Client: The target is a type II toxin-antitoxin system RelE/ParE family toxin from the Parcubacteria group.

Target sequence: MDKIKKFLRKRTQKEKEILLGILGLLEKREFFGLQIKKLRGTSYYRVRHGRFRIIFWYNKNNDFEVEKIEYRKESTYKDL

Starting nanobody, numbered sequentially like the target: QVQLVESGGGSVQAGGSLRLSCAASGYTSSIDDMAWFRQAPGKGDERVAVIDVRTGSTNYADSVKGRFTISQDNAKNTVYLQMNSLKPEDTALYYCASFGKPGPNTPQTNWGQGTQVTVSS

Predicted structure:
């Protein structure tokens, strides 16, 4: 999936390792300790870890699919 | 632990209508959303319509907006797809899915076997 590779190019090494770890857990269906939410009105789920938001689902063949990976920028108090 | 059974498929002429049904049984209290997907010959799966079964909110693929309506009968644990103004390009295997709140061990995803819809010109 080229979406994941494209996103990873812009990440630090530590960020890549964290993200790939989470993606591996989702692919293996090892959910304990992950913050997973069902996105109501869709077929998607979202996992949140630190600044990362991963939108995903499992298709008819039970294959893991990533719809979107977002990186939330650091919030600053001055942006009131 | 959720079973989904589709019915109502068949053959119609272009411009016709069909209503598909998807009856859910088993652990239906876990279901948040139900959806209709379709797979045409030689093509990938298309998400056609989604209903949030708790709020009634719906979403549709652009290809079917204005022609298809997803609805539910909560007393029967059933969702429907009313398909109007059918076109030959709507020919596909239609199948339903349920998507539930994640449990301790897994997102809850269930798939039906499908019902064939064929639209002749």
């Amino acid at each position: 999936m080229d979406k994941i590779k494209k996103f990873l190019r812009k990440r630090t090494q530590k960020e890549k390792e964290i993200l790939l770890g989470i993606l591996g857990l989702l692919e293996k269906r090892e959910f304990f300790g992950l913050q997973i939410k069902k996105l109501r009105g869709t077929s998607y789920y979202r996992v949140r870890h630190g600044r990362f938001r991963i939108i995903f689902w499992y298709n008819k063949n039970n294959d893991f699919e990533v719809e979107k990976i977002e990186y939330r920028k650091e919030s600053t108090y001055k942006d009131l | 632990q959720v079973q989904l059974v589709e019915s109502g498929g068949g053959s119609v002429q272009a411009g016709g209508s069909l209503r598909l049904s998807c009856a859910a049984s088993g652990y239906t209290s876990s279901i948040d959303d139900m959806a209709w997907f379709r797979q045409a010959p030689g093509k990938g799966d298309e998400r056609v319509a989604v209903i949030d079964v708790r709020t009634g909110s719906t979403n549709y693929a652009d290809s079917v907006k204005g022609r298809f309506t997803i609805s539910q009968d909560n007393a029967k644990n059933t969702v429907y797809l009313q398909m109007n103004s059918l076109k030959p390009e709507d020919t596909a295997l239609y199948y339903c899915a349920s998507f539930g709140k994640p449990g301790p061990n897994t997102p809850q995803t269930n798939w039906g076997q499908g019902t064939q819809v064929t639209v002749s010109s």

Consultant: Every structure and outcome here is computed, with no binder made or measured.

Client: What are D32N, D52N and N59F together likely to do to binding? The binder's Asp32, in CDR1, touches target Lys38 and Arg40. In CDR2, Asp52 forms a salt bridge with Arg40, and Asn59 hydrogen-bonds to the target's Gly41 backbone.

Consultant: Likely diminish it, so the starting design remains the incumbent. No reliable bound arrangement emerges. Removing negative charge beside a basic patch could explain that, as could losing Asn59's hydrogen bond.

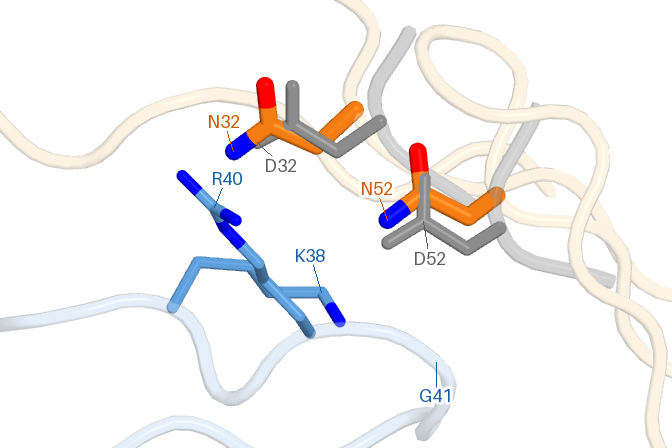
D52N and D32N near target Lys38, Arg40 and Gly41, with old side chains gray, new ones orange and target residues blue. In every panel, a dashed line is a polar contact in that particular model; some don't hold up in repeat predictions, and the text doesn't count them.

Client: True or false: D33K with V50F would outperform the incumbent. Asp33, in CDR1, salt-bridges to target Lys38, touches Arg40 and hydrogen-bonds to the Gly41 backbone. Val50, in CDR2, rests against target Gly41 and Thr42.

Consultant: False, it is predicted to underperform badly. Its placement is uncertain. Lysine would bring positive charge to an already positive patch, and phenylalanine may crowd the target's loop, but this round cannot separate those effects.

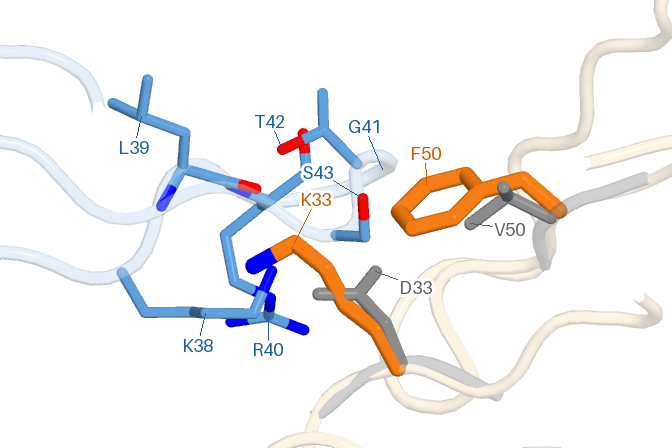
D33K and V50F, laid onto the earlier design's pose, beside target Lys38 through Ser43.

Client: Does D33G with P107V make this a better binder? Asp33 again gives up its link to Lys38, while Pro107, in CDR3, nestles among target Phe31, Tyr45 and Tyr58.

Consultant: No, a much worse one by prediction, with no dependable docking. Glycine cannot form the salt bridge, and valine lacks the ring that stiffens the loop and suits aromatic neighbors. Either loss could matter.

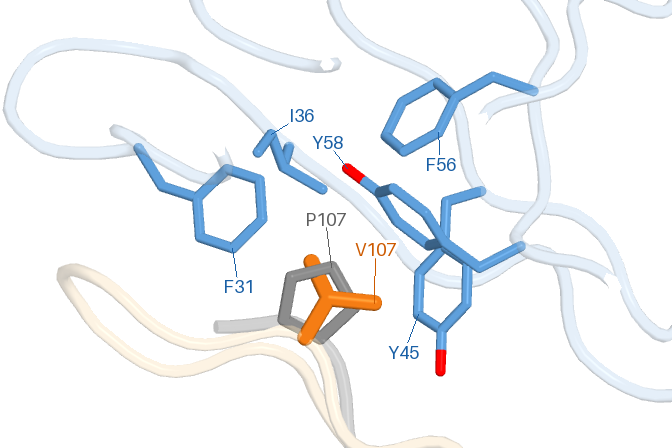
P107V with target Phe31, Ile36, Tyr45, Phe56 and Tyr58.

Client: With F99H and G100W in CDR3, does the binder become less sticky? Phe99 lies against target Lys38 and Ser43, and Gly100's backbone hydrogen-bonds to target Tyr45.

Consultant: Yes, less sticky in the model. His99 keeps those neighbors and adds a hydrogen bond to Ser43, Trp100 retains the backbone bond, and Asp32 gains a salt bridge to Arg40. The contacts don't explain the decline, though replacing glycine might strain the loop.

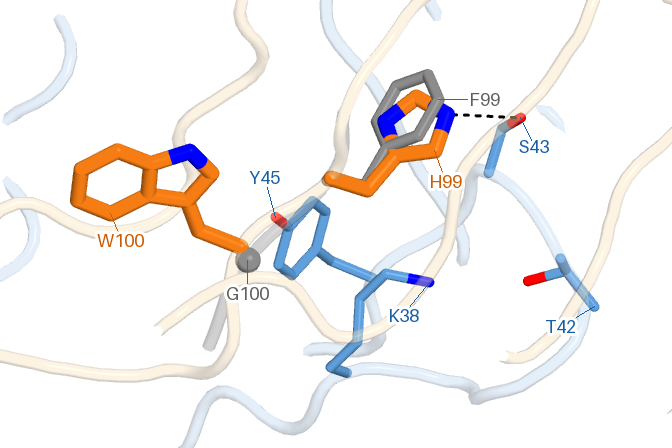
F99H and G100W near target Lys38, Thr42, Ser43 and Tyr45.

Client: What's your verdict on V50H: a help, a hindrance or neither? Val50 touches target Gly41 and Thr42.

Consultant: A predicted help, and it becomes the incumbent. His50 keeps that packing and hydrogen-bonds to the backbone of both residues, which valine's side chain cannot do. That may explain the gain, although contacts shift elsewhere too: binder Lys101 and Asn105 pick up hydrogen bonds to the backbones of target Ile36 and Leu34, respectively.

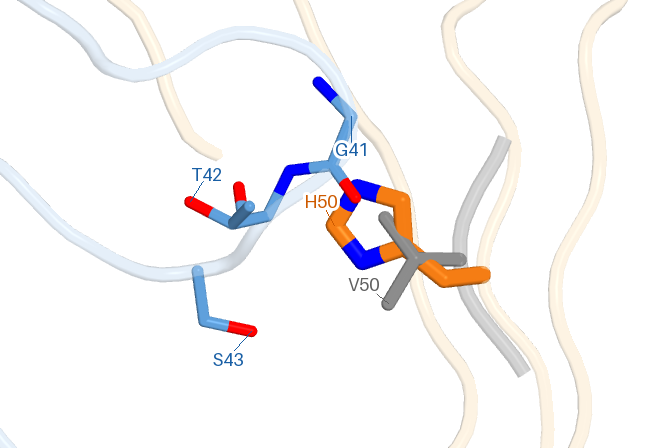
V50H beside target Gly41, Thr42 and Ser43.

Client: Does T109Q leave binding unchanged? Thr109, in CDR3, only grazes target Tyr45 and Tyr58.

Consultant: No, computed binding goes down. The longer glutamine lies against both tyrosines and hydrogen-bonds to the Tyr58 backbone. However, Asp32 loses touch with Lys38, Asp33 with Arg40, and His50 drops its bond to Thr42. In this setting, the local gain may come at the expense of fit elsewhere.

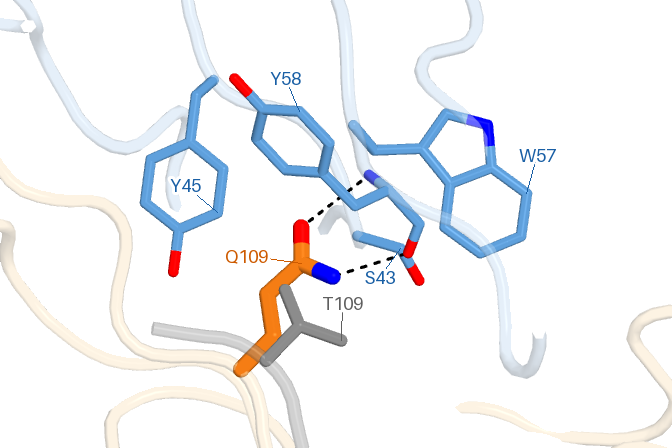
T109Q with target Ser43, Tyr45, Trp57 and Tyr58.

Client: What are G100R and N105Y likely to do? Gly100 has its backbone bond to Tyr45, and Asn105, also in CDR3, hydrogen-bonds to the backbone of target Leu34 and Ile36.

Consultant: Likely diminish binding sharply. The complex is too uncertain to read contacts from. Tyrosine probably cannot reproduce asparagine's compact grip on the backbone, and arginine may hamper the loop, but the blame cannot be divided.

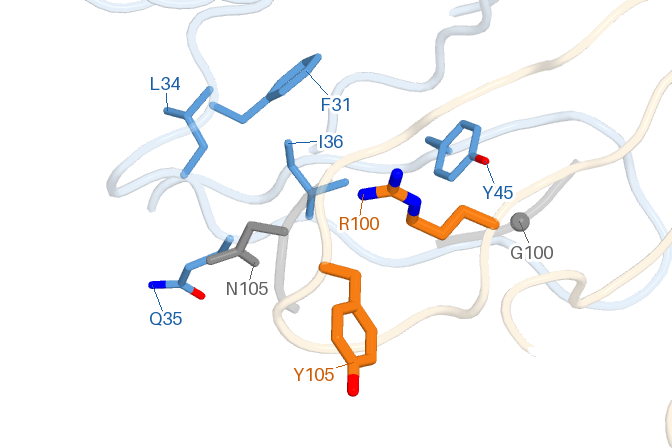
N105Y and G100R near target Phe31, Leu34, Gln35, Ile36 and Tyr45.

Client: True or false: K101M with T109Q would outperform the incumbent. Lys101, in CDR3, hydrogen-bonds to the target's Ile36 backbone, and Thr109 brushes Tyr45 and Tyr58.

Consultant: True, it is expected to, and both substitutions join His50 in the new incumbent. Met101 settles against target Ile36, Lys37 and Tyr45, while Gln109 contacts the tyrosines as before. Since T109Q alone fared worse, K101M makes the difference, though whether it needs Gln109 is unknown. Methionine plausibly supplies nonpolar packing while removing a positive charge near target lysines.

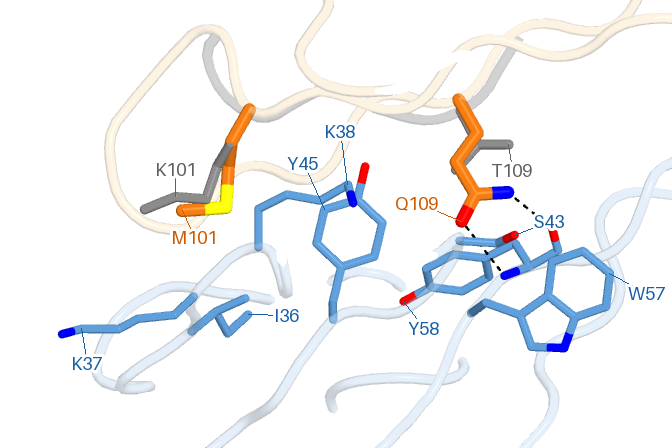
K101M and T109Q with target Ile36, Lys37, Lys38, Tyr45 and Tyr58.

Client: Does G100R by itself make a better binder? Gly100 still contacts Tyr45 through its backbone.

Consultant: No, a worse one, the prediction says. The backbone bond survives, and arginine adds no contact. The contacts offer no explanation, but the loop may need glycine's small size or conformational freedom, which would fit the earlier tryptophan result too.

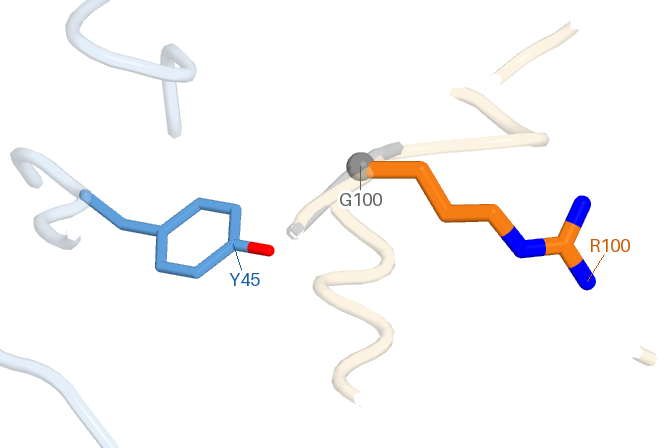
G100R beside target Tyr45.

Client: With T106V, does the binder become less sticky? Thr106, in CDR3, only skims target Phe31.

Consultant: No, about equally sticky as modelled, so the incumbent stays. Valine is similar in shape and makes the same glancing contact. The threonine hydroxyl apparently contributes little.

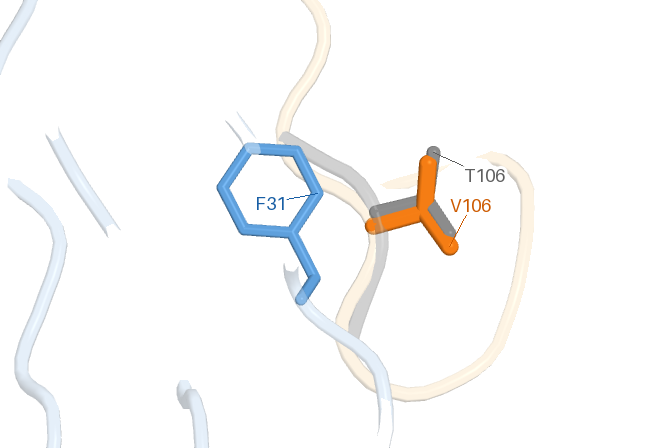
T106V beside target Phe31.

Client: Could you give me your verdict on D33N? Asp33 salt-bridges to Lys38, touches Arg40 and hydrogen-bonds to the Gly41 backbone.

Consultant: A major predicted hindrance. Asn33 still hydrogen-bonds to Lys38 and touches Gly41 and Thr42, but the salt bridge, the Arg40 contact and the Gly41 backbone bond disappear. His50's hold on that loop also loosens. Asparagine is nearly aspartate's size, so the negative charge seems essential, consistent with the lysine and glycine variants.

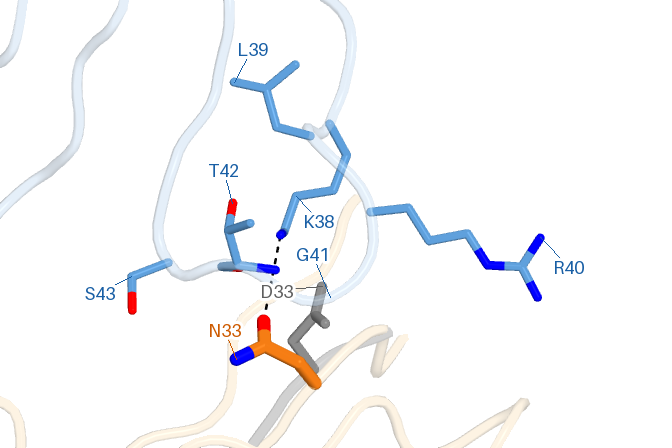
D33N beside target Lys38 through Ser43.

Client: Do G100D, N105K and P107R together leave binding unchanged? Gly100 bonds to Tyr45, Asn105 to the Leu34 and Ile36 backbone, and Pro107 sits among target Phe31, Ile36, Tyr45 and Phe56.

Consultant: No, predicted binding drops steeply, and no trustworthy complex emerges. Arginine seems a poor match for proline's hydrophobic surroundings, but losing the glycine or the asparagine could matter just as much.

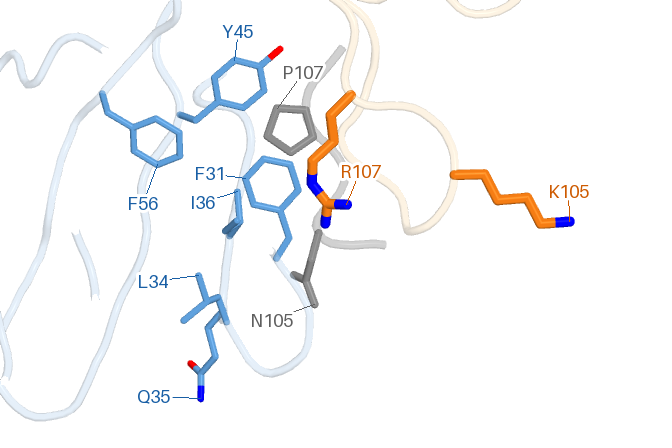
P107R and N105K near target Phe31, Leu34, Ile36, Tyr45 and Phe56.

Client: What are S57A and T106V likely to do? Ser57, in CDR2, has no lasting contact with the target, and Thr106 grazes Phe31.

Consultant: Likely next to nothing, so neither is kept this round. Ala57 stays clear of the target and Val106 remains marginal, which probably explains the tie. Met101 picks up a contact with Lys38, without evident benefit.

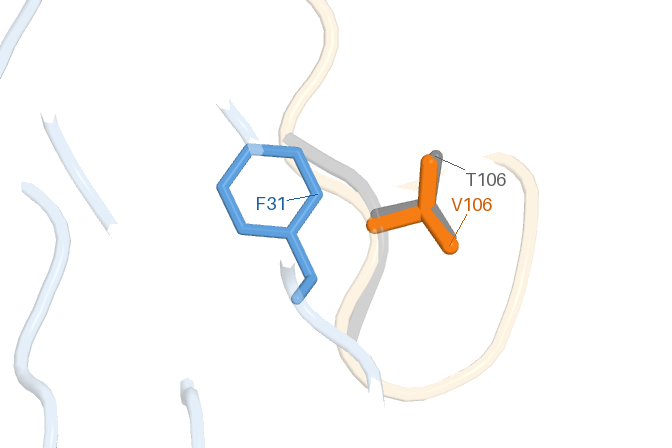
T106V next to target Phe31.

Client: True or false: F99I with G100V would outperform the incumbent. Phe99 rests on Lys38 and Ser43, and Gly100 has its backbone bond to Tyr45.

Consultant: False, it is computed to underperform by a wide margin. Ile99 keeps those contacts and reaches Tyr45, and Val100 retains the backbone bond. But Asp32 parts from Lys38, and Asp33 from Arg40. Adjacent beta-branched residues may restrict the loop and disturb the fit, though neither is isolated here.

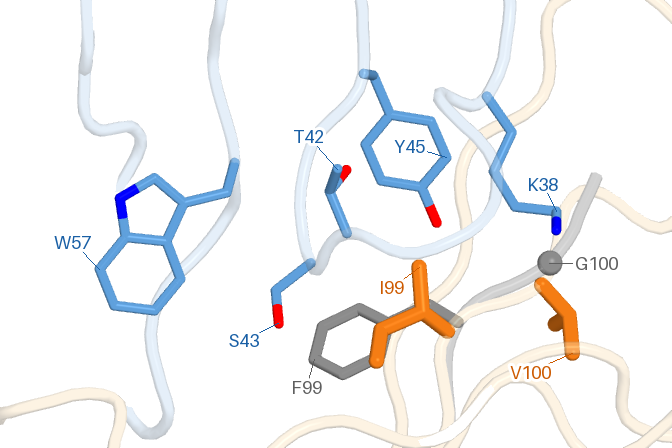
F99I and G100V with target Lys38, Thr42, Ser43, Tyr45 and Trp57.

Client: Do H50V, S57A and T106V together make a better binder? His50 touches target Gly41, Thr42 and Ser43 and hydrogen-bonds to the Thr42 backbone. Ser57 has no stable contact, and Thr106 skims Phe31.

Consultant: Yes, by prediction they do, and all three enter the incumbent. Val50 touches only Thr42, while Ala57 and Val106 stay peripheral. Framework Arg47 gains packing against target Ser43 and Tyr44, and Asp52 against Arg40. The other two substitutions made no difference together, which points to H50V. Histidine was favored earlier, so the preference seems to depend on context: with Met101 and Gln109 present, the smaller valine may let its neighbors sit closer.

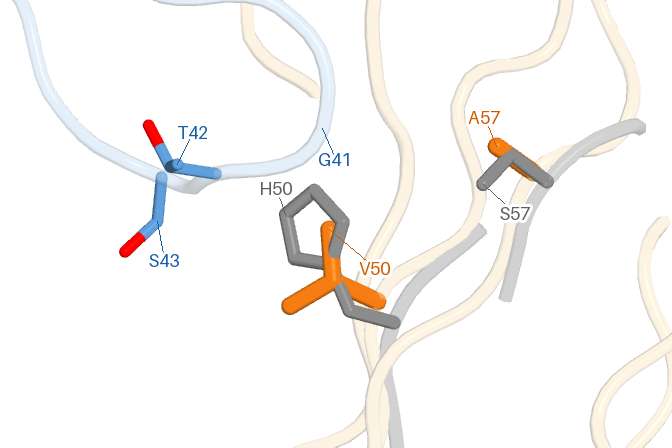
H50V and S57A with target Gly41, Thr42 and Ser43.

Client: With V50A, D52K and V106I, does the binder become less sticky? Val50 touches Thr42, Asp52 salt-bridges to Arg40, and Val106 brushes Phe31.

Consultant: Yes, far less sticky in the prediction, with no settled binding position. Lys52 would face Arg40 with a like charge, making it a plausible cause, but the other substitutions may contribute.

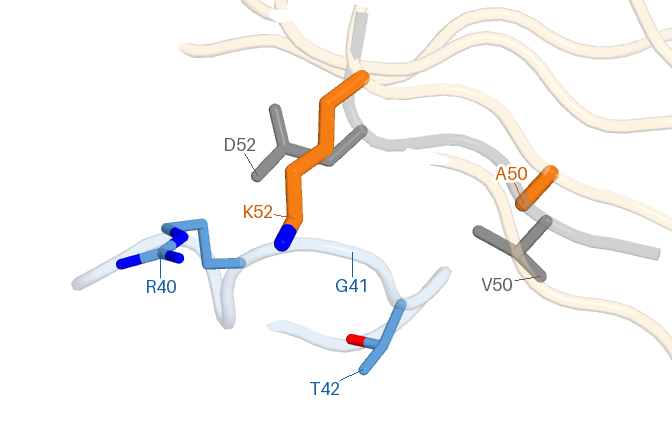
D52K and V50A near target Arg40, Gly41 and Thr42.

Client: Which design comes out best overall?

Consultant: The one carrying S57A, K101M, T106V and T109Q, with Val50 restored. Its interface is modelled with confidence, and it is predicted to bind far better than the start.

Final sequence: QVQLVESGGGSVQAGGSLRLSCAASGYTSSIDDMAWFRQAPGKGDERVAVIDVRTGATNYADSVKGRFTISQDNAKNTVYLQMNSLKPEDTALYYCASFGMPGPNVPQQNWGQGTQVTVSS

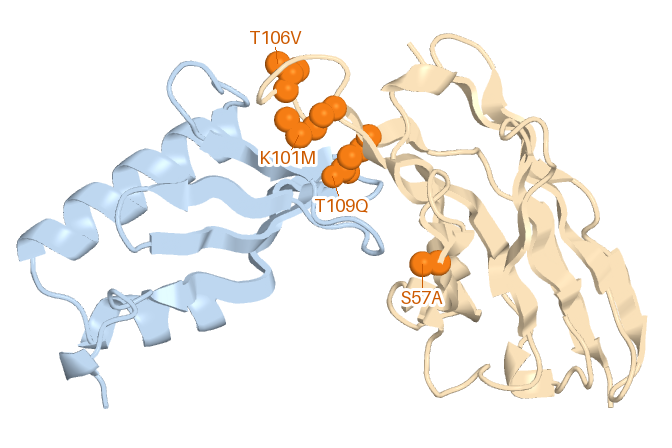
The final complex, with the target pale blue, the binder pale orange and side chains that differ from the start as orange spheres.

Client: So what does this target want from a binder?

Consultant: The predictions favor acidic side chains facing target Lys38 and Arg40. The evidence is clearest for binder Asp33, while Asp32 and Asp52 were changed only in combinations.

In CDR3, they favor nonpolar Met101 against target Ile36, Lys37 and Tyr45, and flexible Gly100 bonding to Tyr45 through its backbone. Aromatic Phe99, Asn105 at the target's backbone and Pro107 in the hydrophobic cluster look worth keeping, though none was changed alone. Gln109 reaches Tyr58, but appears in an improved design only alongside Met101.

Binder position 50 prefers valine or histidine depending on its surroundings, and positions 57 and 106 tolerate conservative changes. The framework also takes part, unvaried throughout: Arg47 meets target Ser43 and Tyr44, Phe37 and Trp111 meet Trp57, and Tyr95 meets Lys60.

The predictions discourage neutralizing or reversing the acidic residues, replacing Gly100, and judging a substitution only by the contacts it adds.